Biochemist: How does a nanobody grip a patch made largely of methionines, leucines and prolines, mixed with exposed backbone and a few acidic side chains? That is the problem posed by this Trm112 family protein from Candidatus Nitrosotenuis sp.

The target sequence is: MNKKMMDMLVCPIDKHFPLELIEIKSKQDIVMEGALFCVKCARFYPIIEEIPIMLPDELRDKKQDMDFLKNNKNTLPQKIIKDAKPWHL

The starting nanobody, numbered sequentially along its chain, is: QVQLVESGGGLVQPRGSLRLSCAASGFIFSIINMSWYRQAPGKEREMVSTIGSDGSRTNYSDSVKGRFTISRDNAKNTVYLHMNSLKPEDTAVYYCNAKGLRENPWGQGTQVTVSS

The predicted pose of the binder on its target:
Amino acid sequence: MNKKMMDMLVCPIDKHFPLELIEIKSKQDIVMEGALFCVKCARFYPIIEEIPIMLPDELRDKKQDMDFLKNNKNTLPQKIIKDAKPWHL
Amino acid sequence: QVQLVESGGGLVQPRGSLRLSCAASGFIFSIINMSWYRQAPGKEREMVSTIGSDGSRTNYSDSVKGRFTISRDNAKNTVYLHMNSLKPEDTAVYYCNAKGLRENPWGQGTQVTVSS
């Protein structure tokens, strides 16, 4: 995901702006792995292979999301790991 | 600036088929979910279908499930609605829209008319 997109993105659920960006793996202006977080509804949205997965809850893949959290539990903030929606560890 | 341009509407007989297209510009299309909406005369605009940014996840309203198929081509910045088994109740102006964009305008839409 190009970091410049942060100025254009809102939470797909509640339209909150701005979203918080957590970079796990980046090169220059491209976030290759990370998360977007909405402070209003506490939802997280994984960034995997440069693609933010900004889906509503009914289109999310729980197994993929839980694997993402497990694989990044030591790098993601506790507000995501412990308390985020739609699910957390 | 975000632009969404719908096309492919027309007059079609019942049980006919039609493919709608939505050309998108002004944002990185490959990271945004796209939806089709429709608005019949005297009715509120309603969601028809949503497709995830990578095209692998879709959702449909009950009224179109099994008859309509949403798809996207991220290389062409285009989302499609393949409509089969059309009914007079499907008569509406069809719009595409992006969820998750700060600037989120509606286009002019494309008219679909299914003769009774």

Structural biologist: Nonpolar surfaces need a close fit, while backbone groups need polar partners once water is displaced. All the structures and binding outcomes here are computational predictions, not measurements. Each trial is compared with the incumbent, the best design so far.

Biochemist: What does T58W do in the binder's CDR2?

Structural biologist: It is expected to help, and becomes the incumbent. Tryptophan only grazes target L59, as threonine does, and binder R57 loses a hydrogen bond to that leucine's backbone. The contacts leave the gain unexplained.

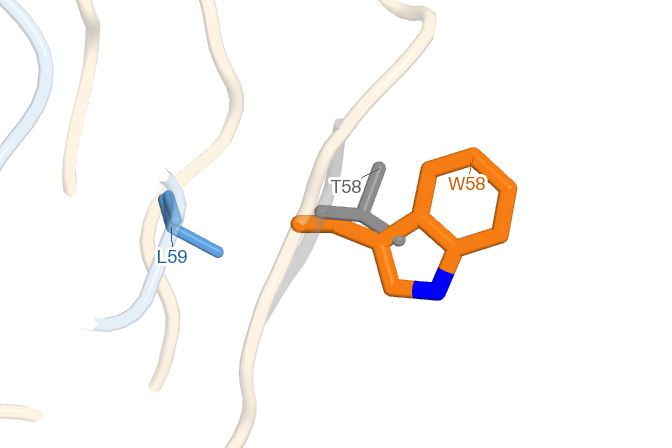
T58W beside target L59, with the old side chain in gray, the new one in orange and the target's residues in blue. Throughout, dashed lines are the polar contacts of just the one model drawn; the text counts only contacts that most of the models share.

Biochemist: And I28T+K99I, in CDR1 and CDR3?

Structural biologist: Computed binding goes up, so both carry forward. Threonine 28 gives up most of isoleucine's contact with target M5. At binder position 99, lysine hardly reaches target P12, whereas isoleucine rests against it. A nonpolar partner plausibly suits that proline ring, though the pair shares the credit.

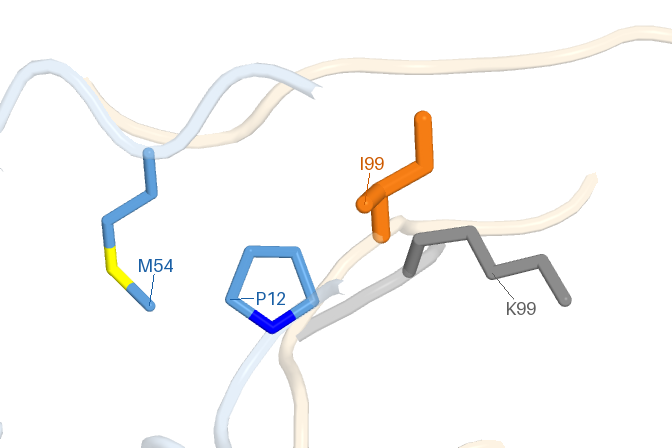
K99I with target P12 and M54.

Biochemist: How does I31L+R57G fare?

Structural biologist: It brings a large predicted loss. In CDR1, leucine keeps isoleucine's contact with target M5 but misses P52. In CDR2, glycine removes arginine's salt bridge to target D61 and makes no lasting contact. Either could be costly, and new contacts from binder I32 and L101 to target M5 and M8 do not compensate.

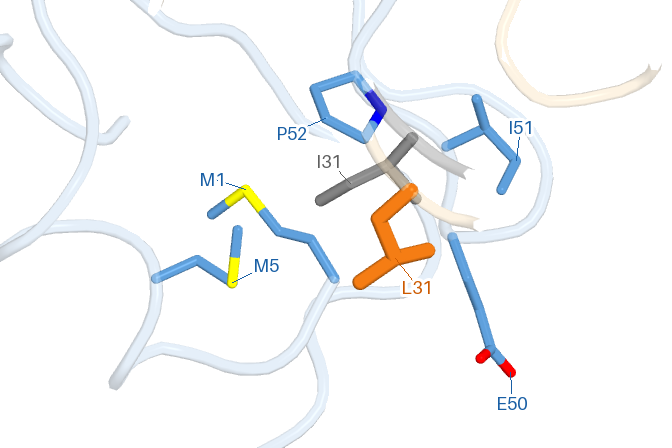
I31L with target M1, M5, E50, I51 and P52.

Biochemist: What about I31R+S53P?

Structural biologist: That is expected to hurt badly. In the incumbent, binder I31 lies against target M5 and P52, and CDR2's S53 skims target I51. The variant has no reliable modelled pose, so its contacts are unknown. A charge may be unwelcome on that nonpolar surface, or proline may distort the loop.

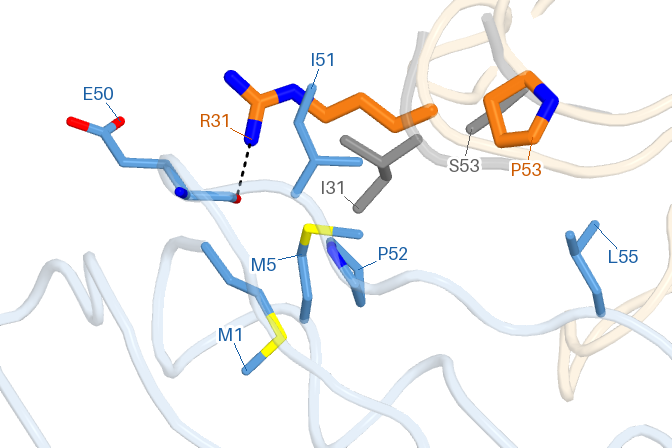
I31R+S53P with target M1, M5, E50, I51, P52 and L55.

Biochemist: What happens with N33M+L101E?

Structural biologist: Computed binding drops sharply, and the variant cannot be placed with confidence. CDR1's N33 normally hydrogen-bonds to the backbone of target M54 and leans on L55; methionine lacks the amide for that bond. Glutamate adds charge where CDR3's L101 brushes target M8, L9 and V10. Both are plausible causes.

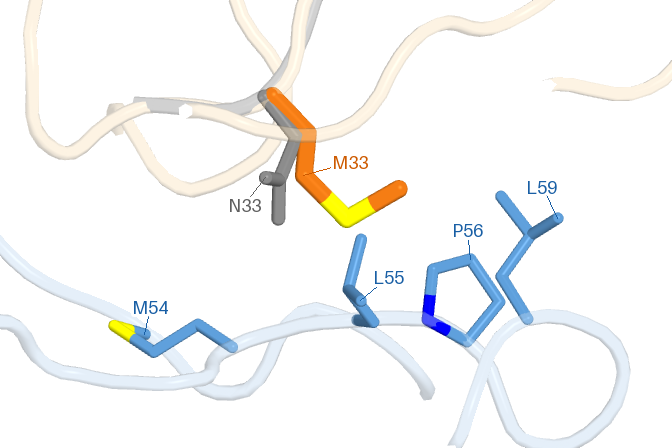
N33M, laid onto the earlier design's pose, with target M54, L55, P56 and L59.

Biochemist: How about S53T+G55S, both in CDR2?

Structural biologist: This is a predicted gain, and the new incumbent. Threonine's extra methyl group plausibly turns serine's glancing contact with target I51 into real packing. Binder position 55 has no steady target contact before or after, but an indirect contribution cannot be excluded.

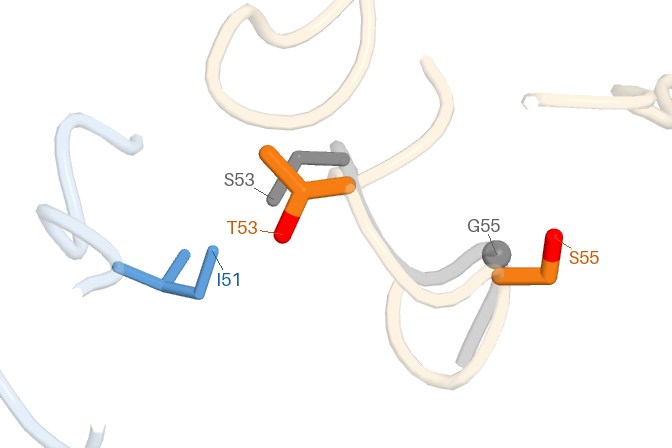
S53T+G55S with target I51.

Biochemist: And N33R on its own?

Structural biologist: The predicted loss is large. Arginine still meets target L55 but lacks asparagine's hydrogen bond to the M54 backbone. Binder T50 and I99 lose their hold on target L59 and P12, while other CDR1 residues gain contacts with target M5 and M8. I infer that the long side chain shifts an interface that the short amide helps anchor.

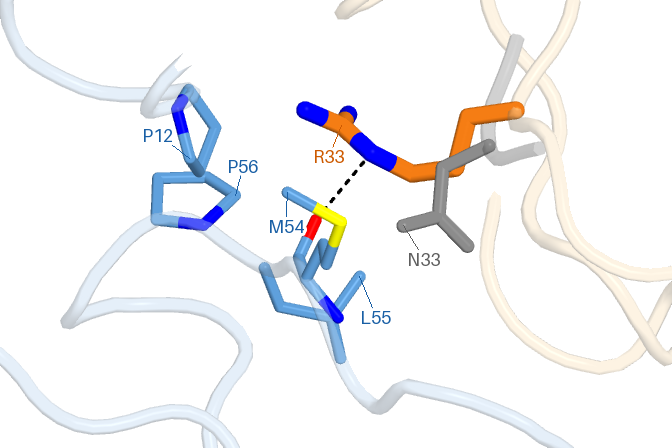
N33R with target P12, M54, L55 and P56.

Biochemist: What follows from T50A+T53S?

Structural biologist: Computed binding goes down a long way. Both CDR2 side chains shrink, leaving alanine 50 scarcely touching target L59 and serine 53 scarcely touching target I51. Binder I99 and L101 pick up target P56 and M8, yet the lost packing seems to matter more. The blame cannot be divided.

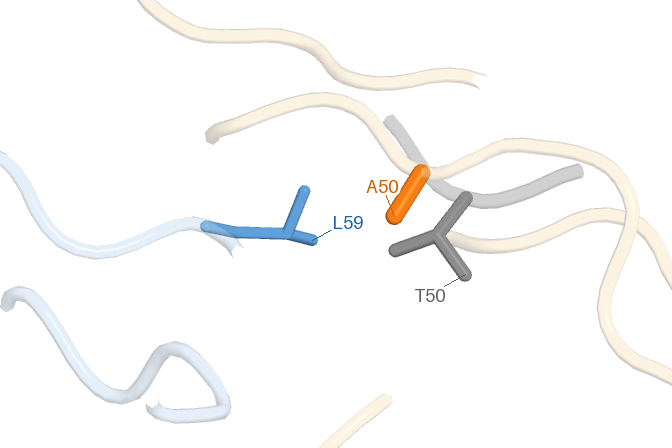
T50A with target L59.

Biochemist: What does G52L do, in the same loop?

Structural biologist: It is expected to hurt. Leucine presses against target L55, which glycine only just reaches, but binder R57 loses its own contact with that residue. The bulky side chain may be crowding out a useful neighbor.

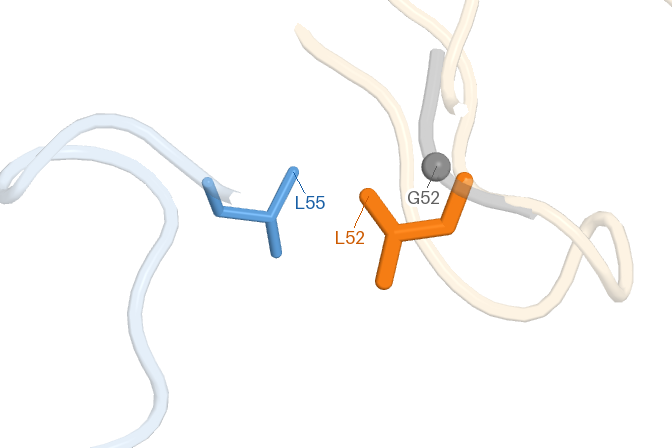
G52L with target L55.

Biochemist: And S30V+I31W in CDR1?

Structural biologist: The pair gives a heavy predicted loss. Tryptophan keeps isoleucine's partners, target M5 and P52, and adds M1, N2 and I51. However, valine 30 drops serine's faint contact with target I51, and binder T53 loses its packing there. The large ring may disturb the fit, though the pair does not isolate it. More contacts need not mean a better design.

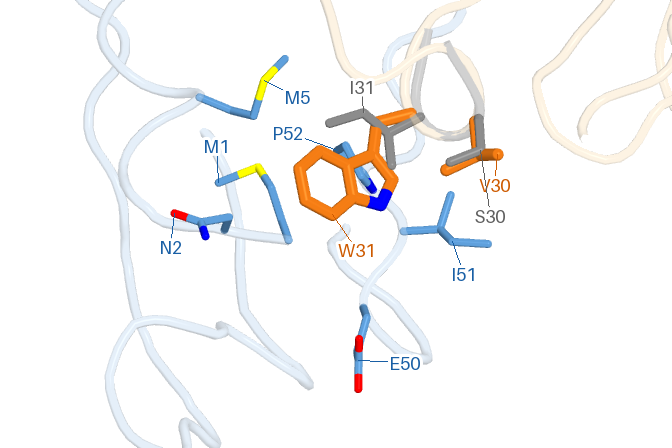
S30V+I31W with target M1, N2, M5, E50, I51 and P52.

Biochemist: Where does I31L+R102F land?

Structural biologist: Far below the incumbent in computed binding, and without a trustworthy pose. The incumbent's I31 covers target M5 and P52, while R102 in CDR3 lies along target M8, V10 and F17 and makes a backbone hydrogen bond with M8. Phenylalanine might seem suited to that greasy patch, but I31L also appears in an earlier large predicted loss, so I cannot blame the ring alone.

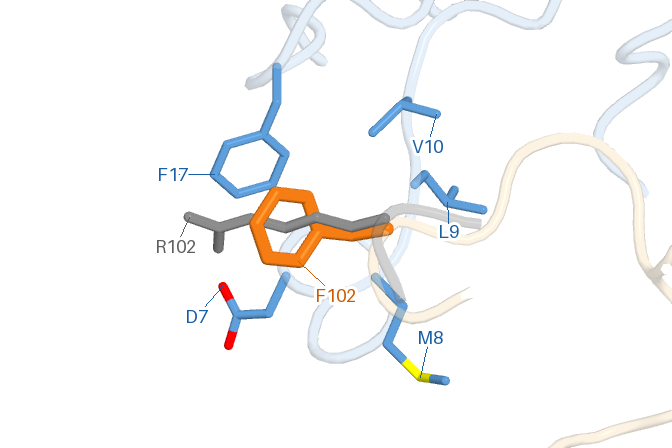
R102F with target D7, M8, L9, V10 and F17.

Biochemist: What about T50I+R57A?

Structural biologist: Computed binding goes down. Isoleucine preserves threonine's packing on target L59. Alanine, though, surrenders arginine's salt bridge to target D61, its hydrogen bonds to the L59 and R60 backbone, and most of its contact with L55. That makes R57A the likelier cause, although it is not tested alone.

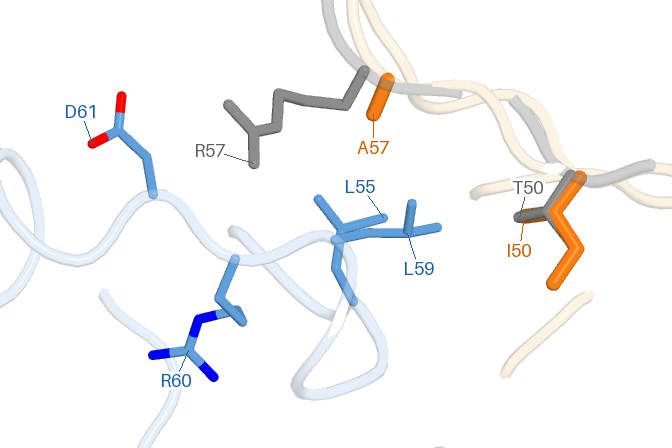
T50I+R57A with target L55, L59, R60 and D61.

Biochemist: How does T28V+G100I turn out?

Structural biologist: It is expected to hurt considerably. Valine 28 loses threonine's light touch on target M5. In CDR3, isoleucine 100 retains glycine's backbone hydrogen bond with target V10 and adds packing on P12 and M54, but binder I99 loses P12. The two isoleucines may compete for space, or the loop may need glycine's flexibility.

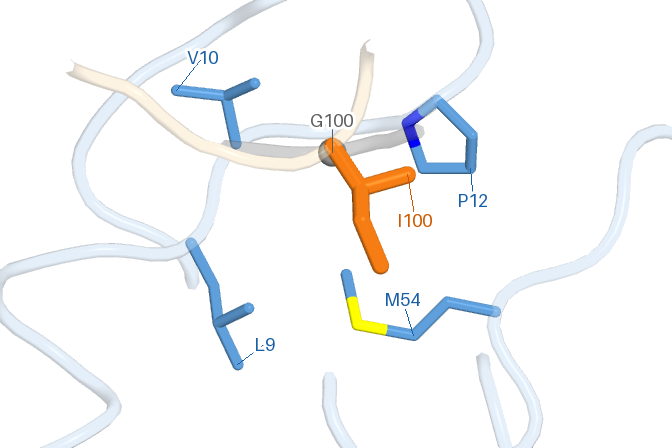
G100I with target L9, V10, P12 and M54.

Biochemist: And N59Y, at the end of CDR2?

Structural biologist: That is a predicted loss. Tyrosine sits against target L59, as asparagine does, so the ring finds no new partner. Binder T28 gains contact with target M5, while binder R57 comes away from target L55, perhaps because the added bulk disturbs it.

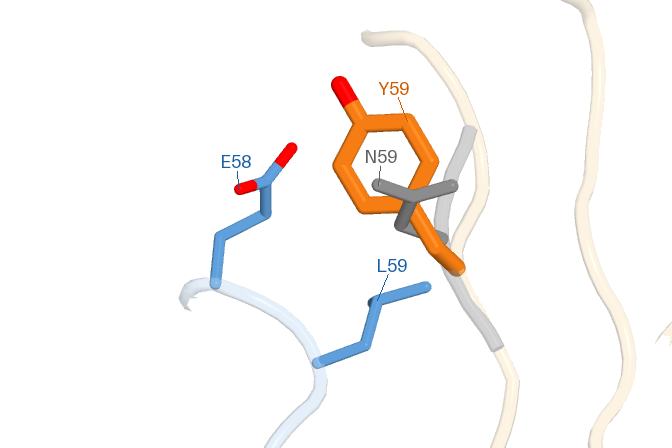
N59Y with target E58 and L59.

Biochemist: What does G52T do?

Structural biologist: Computed binding stays about level, and the incumbent stands. Threonine improves on glycine's marginal contact with target L55, but binder R57 again loses that leucine. The two effects may roughly cancel.

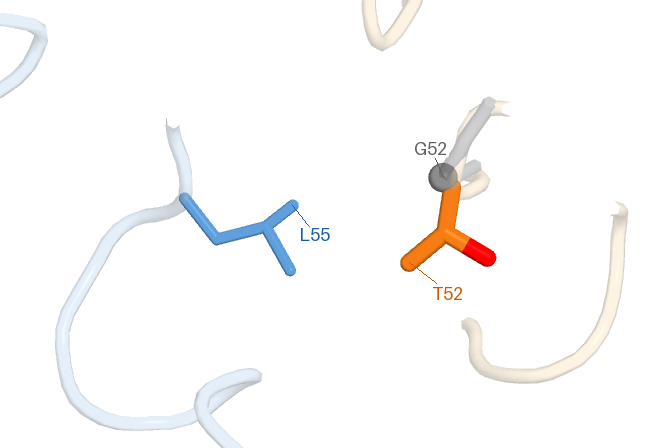
G52T with target L55.

Biochemist: And G52S?

Structural biologist: It is expected to help, and joins the incumbent. Serine also packs on target L55, this time with no loss from binder R57. Taken together, leucine, threonine and serine suggest a small gap that rewards filling only while the neighbor keeps its place.

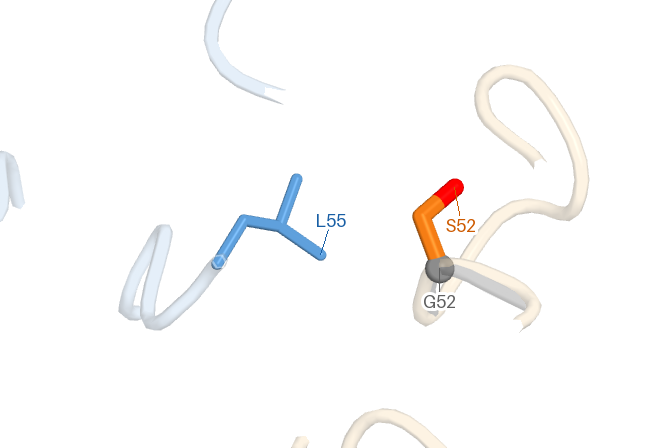
G52S with target L55.

Biochemist: What about R102D?

Structural biologist: Computed binding falls. Aspartate keeps the backbone hydrogen bond with target M8 and the packing on M8 and V10, but no longer reaches F17. Binder R57 gains contact with target L59, which does not make up for it. Arginine's length probably matters, and a negative charge near target D7 may be unfavorable too.

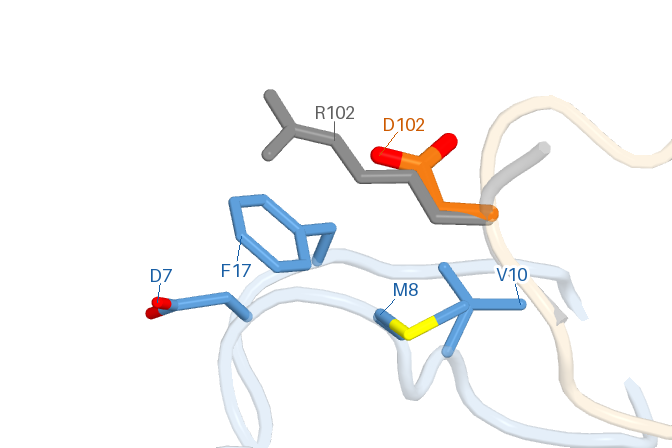
R102D with target D7, M8, V10 and F17.

Biochemist: Which design comes out best overall?

Structural biologist: The one carrying I28T+G52S+S53T+G55S+T58W+K99I. Its predicted binding is far better than the start's, and its interface is modelled with confidence.

Its sequence is: QVQLVESGGGLVQPRGSLRLSCAASGFTFSIINMSWYRQAPGKEREMVSTISTDSSRWNYSDSVKGRFTISRDNAKNTVYLHMNSLKPEDTAVYYCNAIGLRENPWGQGTQVTVSS

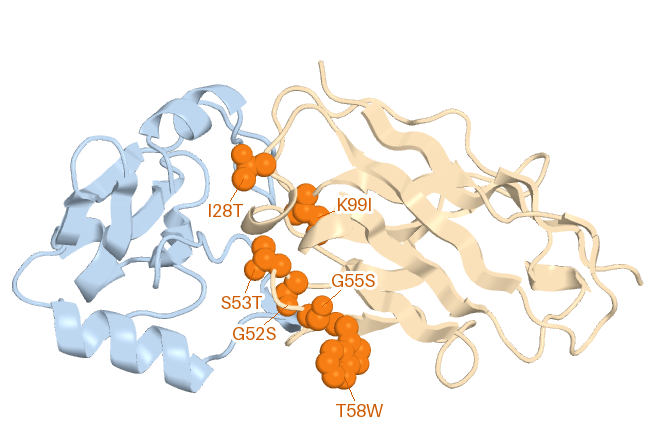
The final complex, with the target in pale blue, the binder in pale orange and side chains that differ from the start as orange spheres.

Biochemist: So what does this target want from a binder?

Structural biologist: The predictions favor modestly sized side chains on its nonpolar surface: binder I31 on target M5 and P52, I99 on target P12, T53 on target I51, S52 on target L55, and T50 and N59 on target L59. They favor a short amide at binder 33 for the M54 backbone, and glycine at 100, whose backbone pairs with target V10. Two long binder arginines complete the interface, R57 pairing with target D61 and R102 lying across target M8, V10 and F17. W58 is retained without a clear structural reason.

The predictions argue against replacing N33, shortening either arginine, shrinking both CDR2 threonines, or adding bulk at binder positions 31, 52, 59 and 100. Several of those lessons rest on paired replacements and remain tentative. The recurring caution is to avoid a new contact that displaces an existing one.